User: The target is the bacterial NADPH dehydrogenase NamA. The site, mostly helices with some loop, mixes aromatic and aliphatic side chains with charged ones. How can a minibinder cover the greasy parts while satisfying the polar groups around them?

Target: MSKLFKPITFKNLTIKNRVMMAPMCMYSAKDGVVSDFHMAHLGARAVGGVGLIMVEATGVSPEGRISPYDAGIWDEKHVKAFKPIVSFCQNFGAAMGIQLAHAGRKASTDAPWLGEKALSPKNGGWQTLAPSAIPFNDESPIPKEMDFNDIKKVINDFTNAAKNANDAGFDVIEVHAAHGYLINEFLSPESNKRTDLYGGSIEGRARLLLEIISNIKTVWPENKPIFVRISTIDWIEGGVQLEDSVNLADMLKKVGVSLIDCSSGGISPYAKMNIYHGYQIKFAEEIKKQACIPVSAVGLITKPEFADYLVTSDLVDMVALGRELLRNPYWTLNAAYKLGVDIEWPNQYKRAKL

Starting binder: MKFAELDVDDFEDAEEILEAVIDALVDDDADLVAVRKEVDGRSSALAVMISENSEDEDDLIFDVLLLLPGFSEQIDDADEDELEEAAEKFME

The predicted pose of the binder on its target:
């Protein structure tokens, strides 16, 4: 029996289908404030029938942005800008999530179409932060090794961001622990050479993430889910391996995380990746089986039949679509038709229902 | 969706897999066929459907999803030779 269009429930939230719009950076905000672009962008996918929209990596602080153009959620002005977008998308039946992020040593860079170069403080950039003073590559600035006051500030920033996300009306928060950004930098032995409580063993390396979740739970409603995105493998010797990620997923489950959003890589420019998109699918399956927690994965999925197969065969609980949803906001409506599933179309578009 | 699931252990080589997959898609009207195997607790899948870009029943093309331990690939609009190559990789 086809499951792609069967609802899934996390705590008090029911998501109408298993299609998730993956968080994708759009570099289109000003001082963190989302714009009319984001309304059009996110709104089209909500109208297009997506079950869950995960808003792009959104800075918990100005210094936690990847670029000056990242979305932010550290101030009331950001809440005000998100509210109408969240409400619009929810009125079309999409659950609304937001990925809370701190870019760590990969922060302070220009947008991809502007060259993707590190920005110095004199050129609109800022001092980056990391668990250890190790730059991402030879062209990246040396980050400040975080002291305990810096760690406390980051935890407070994620906590405040979660409160603001709730005030904006979001149904889900996702803590971004992947792609070489700050939390992943603490998780990976490649970037975390600390000898204090926040380094060494997997318990020490995971401590920042677990403390962030613990503090988020003081302000995020108990009846709303928390997701975490992880890079399941670093693709470098001595980095995070699948066994580490299974252990981490088990820790996250025990503290009440509802779903692991599986990805990989991003910690090192020197990783020897076997770059076959979709590895996340098999790693997601392993995490789901071994840690017994719901998972999602991003892959090269463009076909409704393949997306339905992944869910129906219990490999993943949700299928995350990225670039395909950029190309086709209406992918989900069309997928229902191709799979022979009758779903509700927006009233404005009912005449086009096939 | 009507999908069919086949066991790799019923086949001796990639050509037999190719024939069984095409038979299920064409003769049994499956929308998707998946061949599964498990080695040392790790599962693999070869999932195949007829591409919507097929124009001729005599020259079918396929969309293929290959899931292996440590490797995955989606191949759009594969001809029979490309499908057989994916099946060979699947059986390795």
């Amino acid at each position: 029996m086809s499951k792609l269009f069967k609802p899934i429930t996390f705590k008090n939230l029911t998501i109408k289908n298993r299609v998730m719009m993956a968080p994708m950076c759009m570099y289109s905000a000003k001082d963190g404030v989302v714009s009319d672009f984001h309304m059009a962008h996110l709104g089209a996918r909500a109208v297009g029938g997506v079950g869950l929209i995960m808003v792009e990596a959104t800075g918990v602080s100005p210094e936690g942005r990847i670029s000056p153009y990242d979305a932010g959620i550290w101030d009331e002005k950001h809440v005000k800008a998100f509210k109408p977008i969240v409400s619009f998308c929810q009125n079309f039946g999409a659950a609304m999530g937001i990925q809370l992020a701190h870019a760590g040593r990969k922060a302070s860079t220009d947008a991809p179409w502007l060259g993707e170069k590190a920005l110095s403080p004199k050129n609109g950039g800022w001092q980056t932060l990391a668990p250890s003073a190790i730059p991402f590559n030879d062209e990246s600035p040396i980050p400040k090794e975080m002291d305990f006051n810096d760690i406390k500030k980051v935890i407070n920033d994620f906590t405040n961001a979660a409160k603001n996300a709730n005030d904006a009306g979001f149904d889900v928060i996702e803590v971004h622990a992947a792609h070489g950004y700050l939390i992943n930098e603490f998780l990976s032995p490649e970037s975390n050479k600390r000898t204090d409580l926040y380094g060494g063993s997997i318990e020490g390396r995971a401590r920042l993430l677990l403390e962030i979740i613990s503090n988020i739970k003081t302000v995020w409603p108990e009846n709303k889910p928390i997701f975490v995105r992880i890079s399941t493998i670093d693709w470098i010797e001595g980095g995070v391996q699948l066994e580490d990620s299974v252990n981490l997923a088990d820790m996250l489950k025990k503290v009440g995380v509802s779903l692991i959003d599986c990805s990989s890589g991003g910690i090192s420019p020197y990783a020897k990746m076997n770059i076959y998109h979709g590895y996340q699918i098999k790693f997601a399956e392993e995490i789901k089986k071994q840690a017994c927690i719901p998972v999602s994965a991003v892959g090269l999925i463009t076909k409704p039949e393949f997306a339905d197969y992944l869910v129906t065969s219990d490999l993943v609980d949700m299928v995350a679509l990225g670039r395909e949803l950029l190309r086709n906001p209406y992918w989900t409506l069309n997928a229902a038709y191709k799979l022979g599933v009758d779903i509700e179309w927006p009233n404005q578009y009912k005449r086009a229902k096939l | 969706m009507k999908f069919a699931e086949l066991d790799v252990d019923d086949f001796e080589d990639a050509e037999e897999i190719l024939e069984a997959v095409i038979d299920a898609l064409v003769d049994d009207d499956a929308d998707l066929v998946a061949v599964r195997k498990e080695v040392d607790g790790r599962s693999s899948a070869l999932a195949v459907m007829i591409s919507e870009n097929s124009e001729d029943e005599d020259d079918l093309i396929f969309d293929v999803l290959l899931l292996l331990p440590g490797f995955s690939e989606q191949i759009d609009d594969a001809d029979e030779d490309e499908l057989e190559e994916a099946a060979e990789k699947f059986m390795e």

Advisor: It starts by laying a β-sheet across the site. Binder L32, A34, A47, M49 and L65 cover the patch around target F306 and Y309, with polar contacts at the edges. The binder has 92 residues, so any higher number belongs to the target. All structures and binding effects here are computational predictions, not experimental measurements.

User: Does S72R reduce the binder's affinity for the target?

Advisor: Yes, predicted affinity falls sharply, and the starting design remains the current lead. S72, on strand 5, hydrogen-bonds to the target backbone along H277, G278 and Y279. The arginine variant cannot be placed reliably, perhaps because a long side chain finds no room where a small hydroxyl fits.

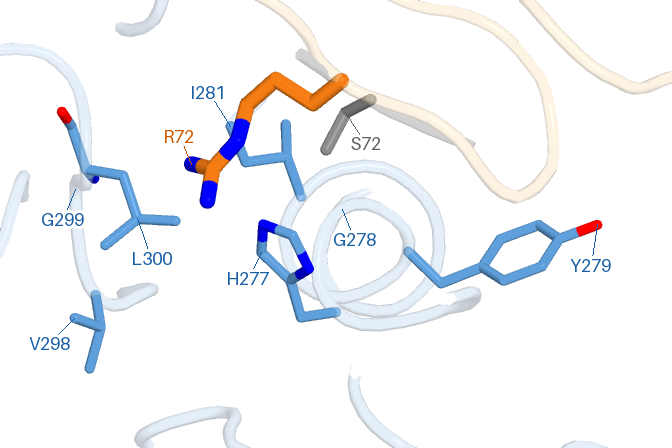
S72R near target H277, G278 and Y279, with the old side chain gray, the new one orange and target residues blue. The close-ups each come from a single predicted structure, whose polar contacts are dashed; a bond that most other predictions lack is treated as absent in the text.

User: How does E73R affect the thermodynamic favourability of binding?

Advisor: It is predicted to be essentially unaffected, so the mutation is not kept. E73 only grazes H277. R73 hydrogen-bonds to it backbone to backbone, and the backbone of binder F71 bonds to Y276. Neither bond involves the arginine side chain, which may explain why reversing the charge matters little.

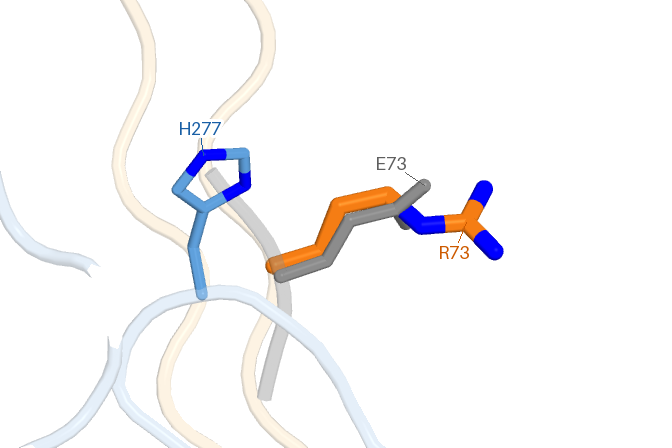
E73R beside target H277.

User: Is binding lost with F71M and Q74F together?

Advisor: No, modelled binding is preserved, and the current lead stands. On strand 5, M71 rests against Y276, which F71 hardly reaches. F74 keeps glutamine's contact with F306 but cannot make its hydrogen bond to T302. Gains and losses may cancel.

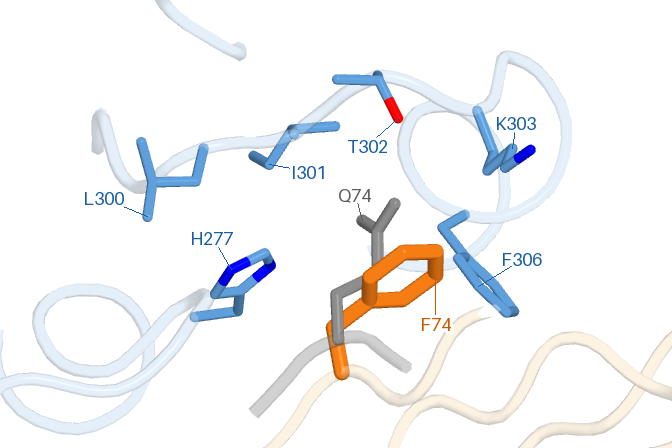
Q74F near target T302 and F306.

User: Is the effect of F3R with M49I positive, negative or null?

Advisor: Positive, in the prediction, and this variant becomes the current lead. F3, on strand 1, has no lasting target contact, whereas R3 lies against Y309 and hydrogen-bonds to S313. On strand 3, I49 keeps methionine's contacts with E305 and F306 and adds K303. Either could be responsible for the gain, which comes despite binder S43 losing hydrogen bonds to K282 and E285.

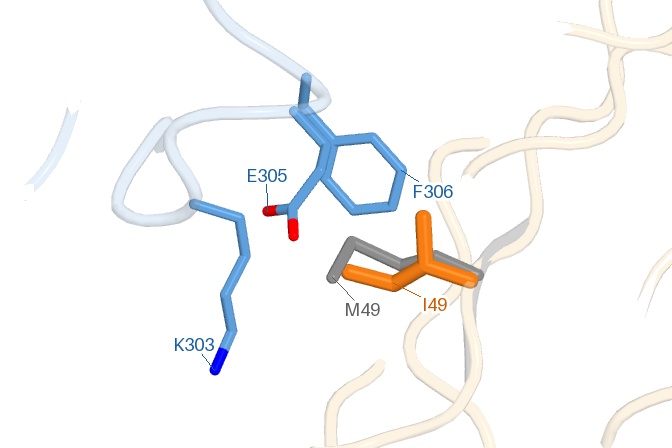
M49I among target K303, E305 and F306.

User: Imagine a version differing from the current lead only by I49R and G70W. How would its affinity compare?

Advisor: Its expected affinity is far lower, and no dependable bound arrangement emerges, so both are dropped. Arginine could put charge against F306 and close to K303, where isoleucine offers hydrocarbon. Tryptophan could strain the binder loop, where G70 just skims Y279 and K282. The pair does not separate these possibilities.

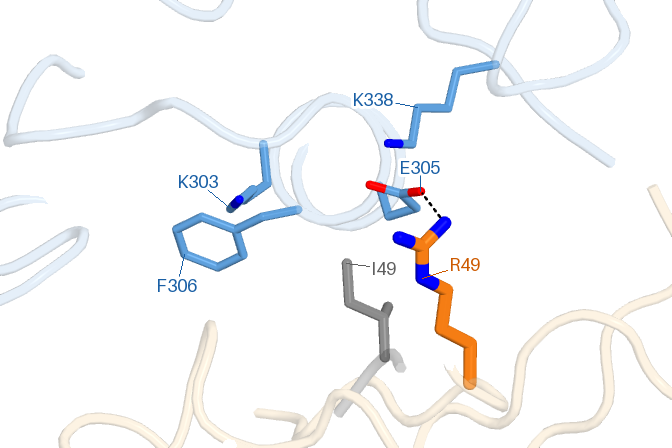
I49R near target K303, E305, F306 and K338.

User: Does A45H weaken binding?

Advisor: No, predicted affinity increases, and H45 joins the current lead. A45, on strand 3, simply touches Y309. Histidine keeps that contact, hydrogen-bonds to the tyrosine and reaches L315. A ring with polar nitrogens plausibly suits a spot offering both nonpolar surface and a hydroxyl. Binder S43 also regains its bond to E285.

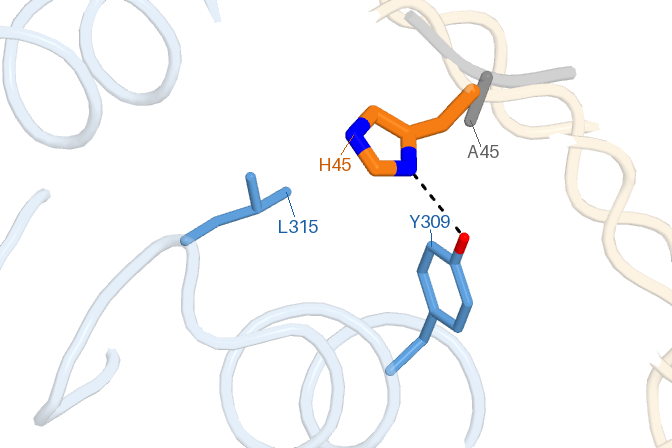
A45H beside target Y309 and L315.

User: What does M1Y do to the favourability of binding?

Advisor: Computed favourability goes up, and Y1 is carried forward. Both residues sit against E305 and L339 at the binder's N-terminus, and tyrosine actually gives up a backbone hydrogen bond to L339. The contacts do not explain the gain.

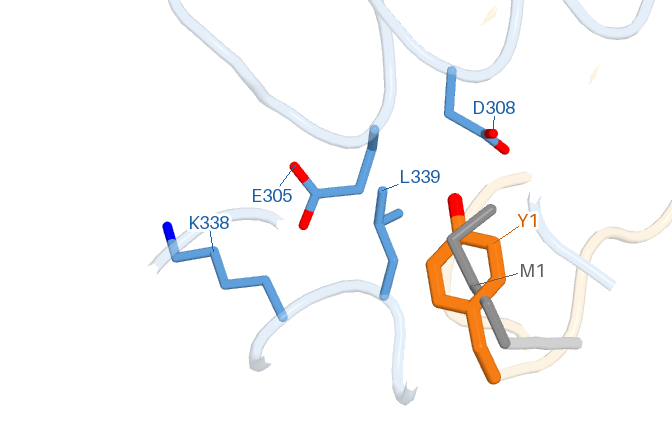
M1Y near target E305 and L339.

User: Is binding lost with L67S and F71Y?

Advisor: Yes, modelled binding declines, so neither is kept. L67, on strand 4, leans on I281, while serine only brushes K282 and L315. Y71 meets I275, where F71 grazed Y276, and binder S43 loses its bond to K282. Uncovering I281 is a plausible cost, though the tyrosine may contribute.

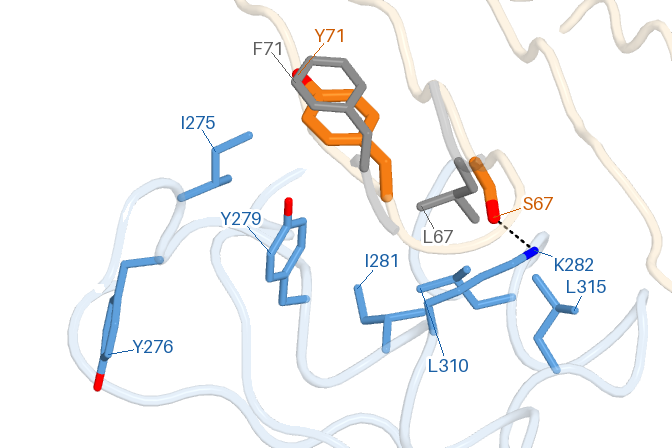
L67S and F71Y near target I275, Y276, I281 and K282.

User: Are R36L and L65N together positive, negative or null for affinity?

Advisor: Strongly negative, by prediction, and the current lead is unchanged. On strand 2, R36 has only faint contact with Y309 and S313, and leucine just skims Y309. On strand 4, N65 still meets F306, but presents a polar amide where leucine offered hydrocarbon. Binder G41 and S43 also lose hydrogen bonds to K289, K282 and E285. Both mutations may share the cost.

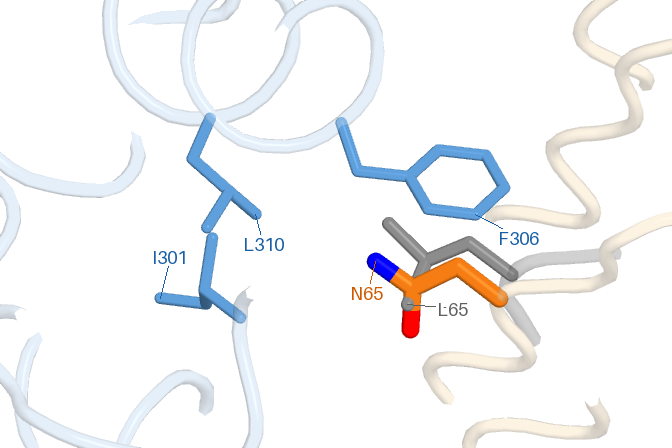
L65N near target I301, F306 and L310.

User: How would a version differing only by Q74N compare?

Advisor: Its expected affinity is comparable, so Q74 stays. Glutamine touches H277 and F306 and hydrogen-bonds to T302. The shorter asparagine bonds to the backbone of L300 instead, apparently an even trade.

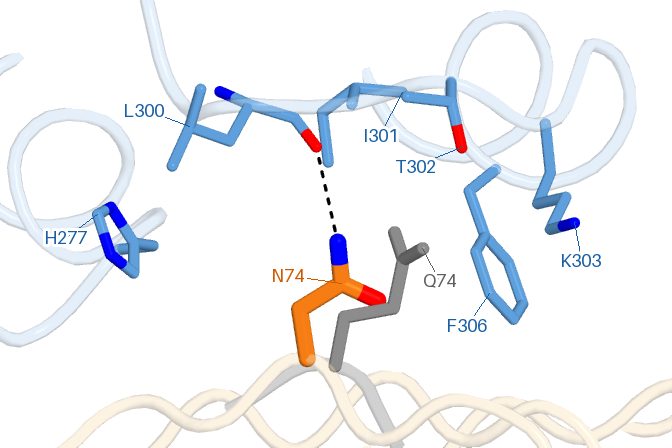
Q74N near target H277, L300, T302 and F306.

User: Do V64I and L67F reduce affinity?

Advisor: Yes, predicted affinity decreases, and both are set aside. Position 64, on strand 4, hardly meets F306 with either residue. F67 extends beyond I281 to G278, K282, L310 and L315, yet binder S43 again loses its bond to K282. The ring may crowd this spot, although V64I could also be at fault.

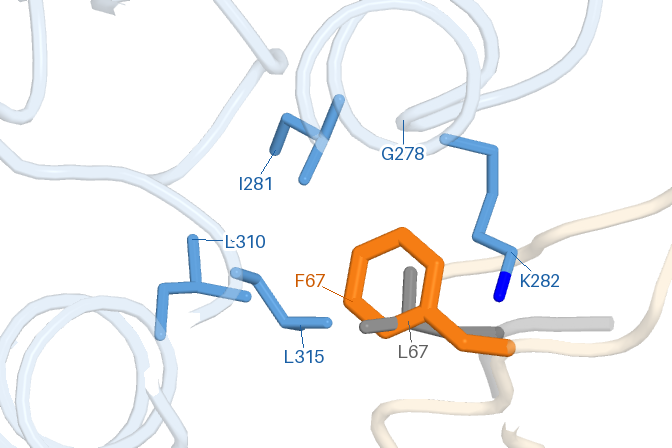
L67F among target G278, I281, K282, L310 and L315.

User: How is the favourability of binding affected by R3H?

Advisor: Computed favourability hardly moves, and R3 is retained. In the current lead, R3 forms a salt bridge with D308 and lies along Y309 and T312. Histidine keeps only the Y309 contact, which suggests the exposed salt bridge is dispensable.

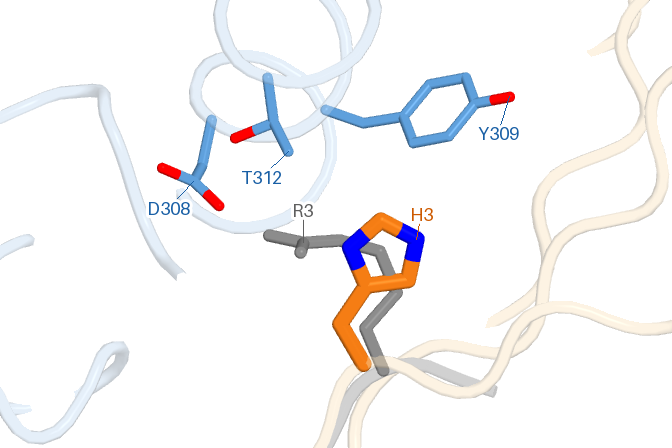
R3H near target D308, Y309 and T312.

User: Is binding lost with Y1W and E73P?

Advisor: Yes, modelled binding declines steeply, so the current lead holds. W1 touches E305 and L339 as tyrosine does, and P73 grazes H277 as glutamate does, so the contacts offer no explanation. Proline lacks a backbone NH and could distort strand 5, but tryptophan's bulk cannot be ruled out.

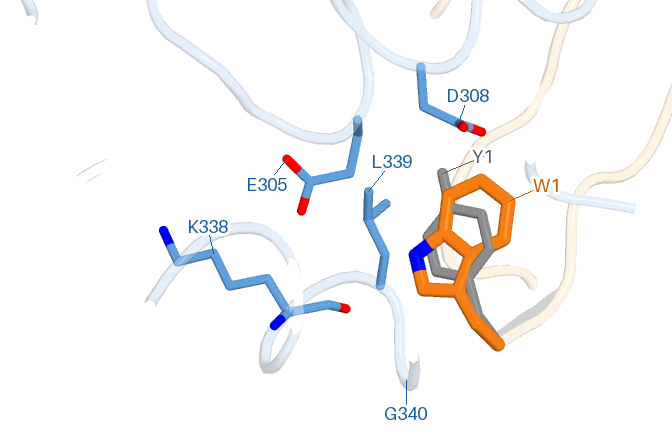
Y1W near target E305 and L339.

User: Is the effect of L65D positive, negative or null?

Advisor: Negative, according to the prediction, so leucine stays. D65 still meets F306, but binder Q74 loses its hydrogen bond to T302. Stripping water from a carboxylate beside an aromatic ring is probably costly. Together with the asparagine variant, this suggests that position 65 prefers a nonpolar side chain.

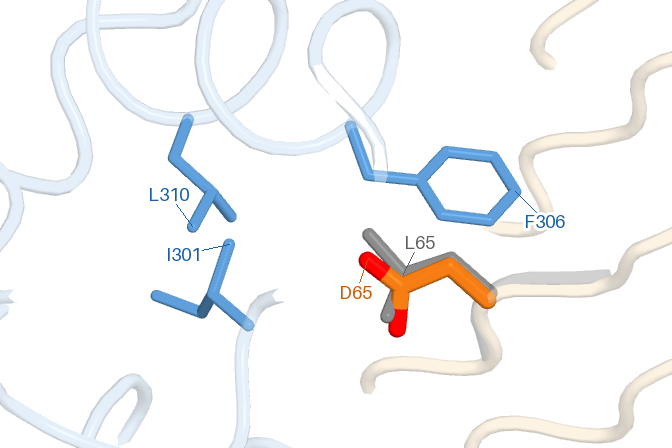
L65D near target I301, F306 and L310.

User: Which design comes out best overall?

Advisor: The one carrying M1Y, F3R, A45H and M49I. It is predicted to bind far better than the start, with a confidently modelled interface.

Final binder: YKRAELDVDDFEDAEEILEAVIDALVDDDADLVAVRKEVDGRSSHLAVIISENSEDEDDLIFDVLLLLPGFSEQIDDADEDELEEAAEKFME

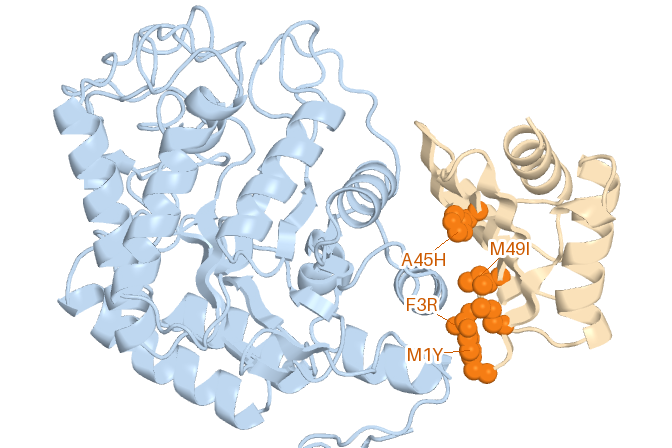
The final complex, with the target pale blue, the binder pale orange and side chains that differ from the start as orange spheres.

User: So what does this target want from a binder?

Advisor: The predictions favor a largely nonpolar sheet over target F306 and Y309, supplied by binder L32, A34, A47, I49 and L65, with a mid-sized L67 against I281. Histidine at 45 adds a hydrogen bond to Y309 and contact with L315, and tyrosine at 1 suits the edge by E305 and L339. Position 3 reaches Y309 with either arginine or histidine, and 74 accepts either amide.

Around that core, the favored design pairs binder D63 with K303, E52 with K338 and E38 with K289, while S43 hydrogen-bonds to K282 and E285, though none of these positions is tested directly.

The predictions disfavor arginine at 72 and aspartate at 65. Evidence from paired mutations also cautions, less firmly, against asparagine at 65, serine or phenylalanine at 67, arginine at 49, tryptophan at 1 or 70, and proline at 73.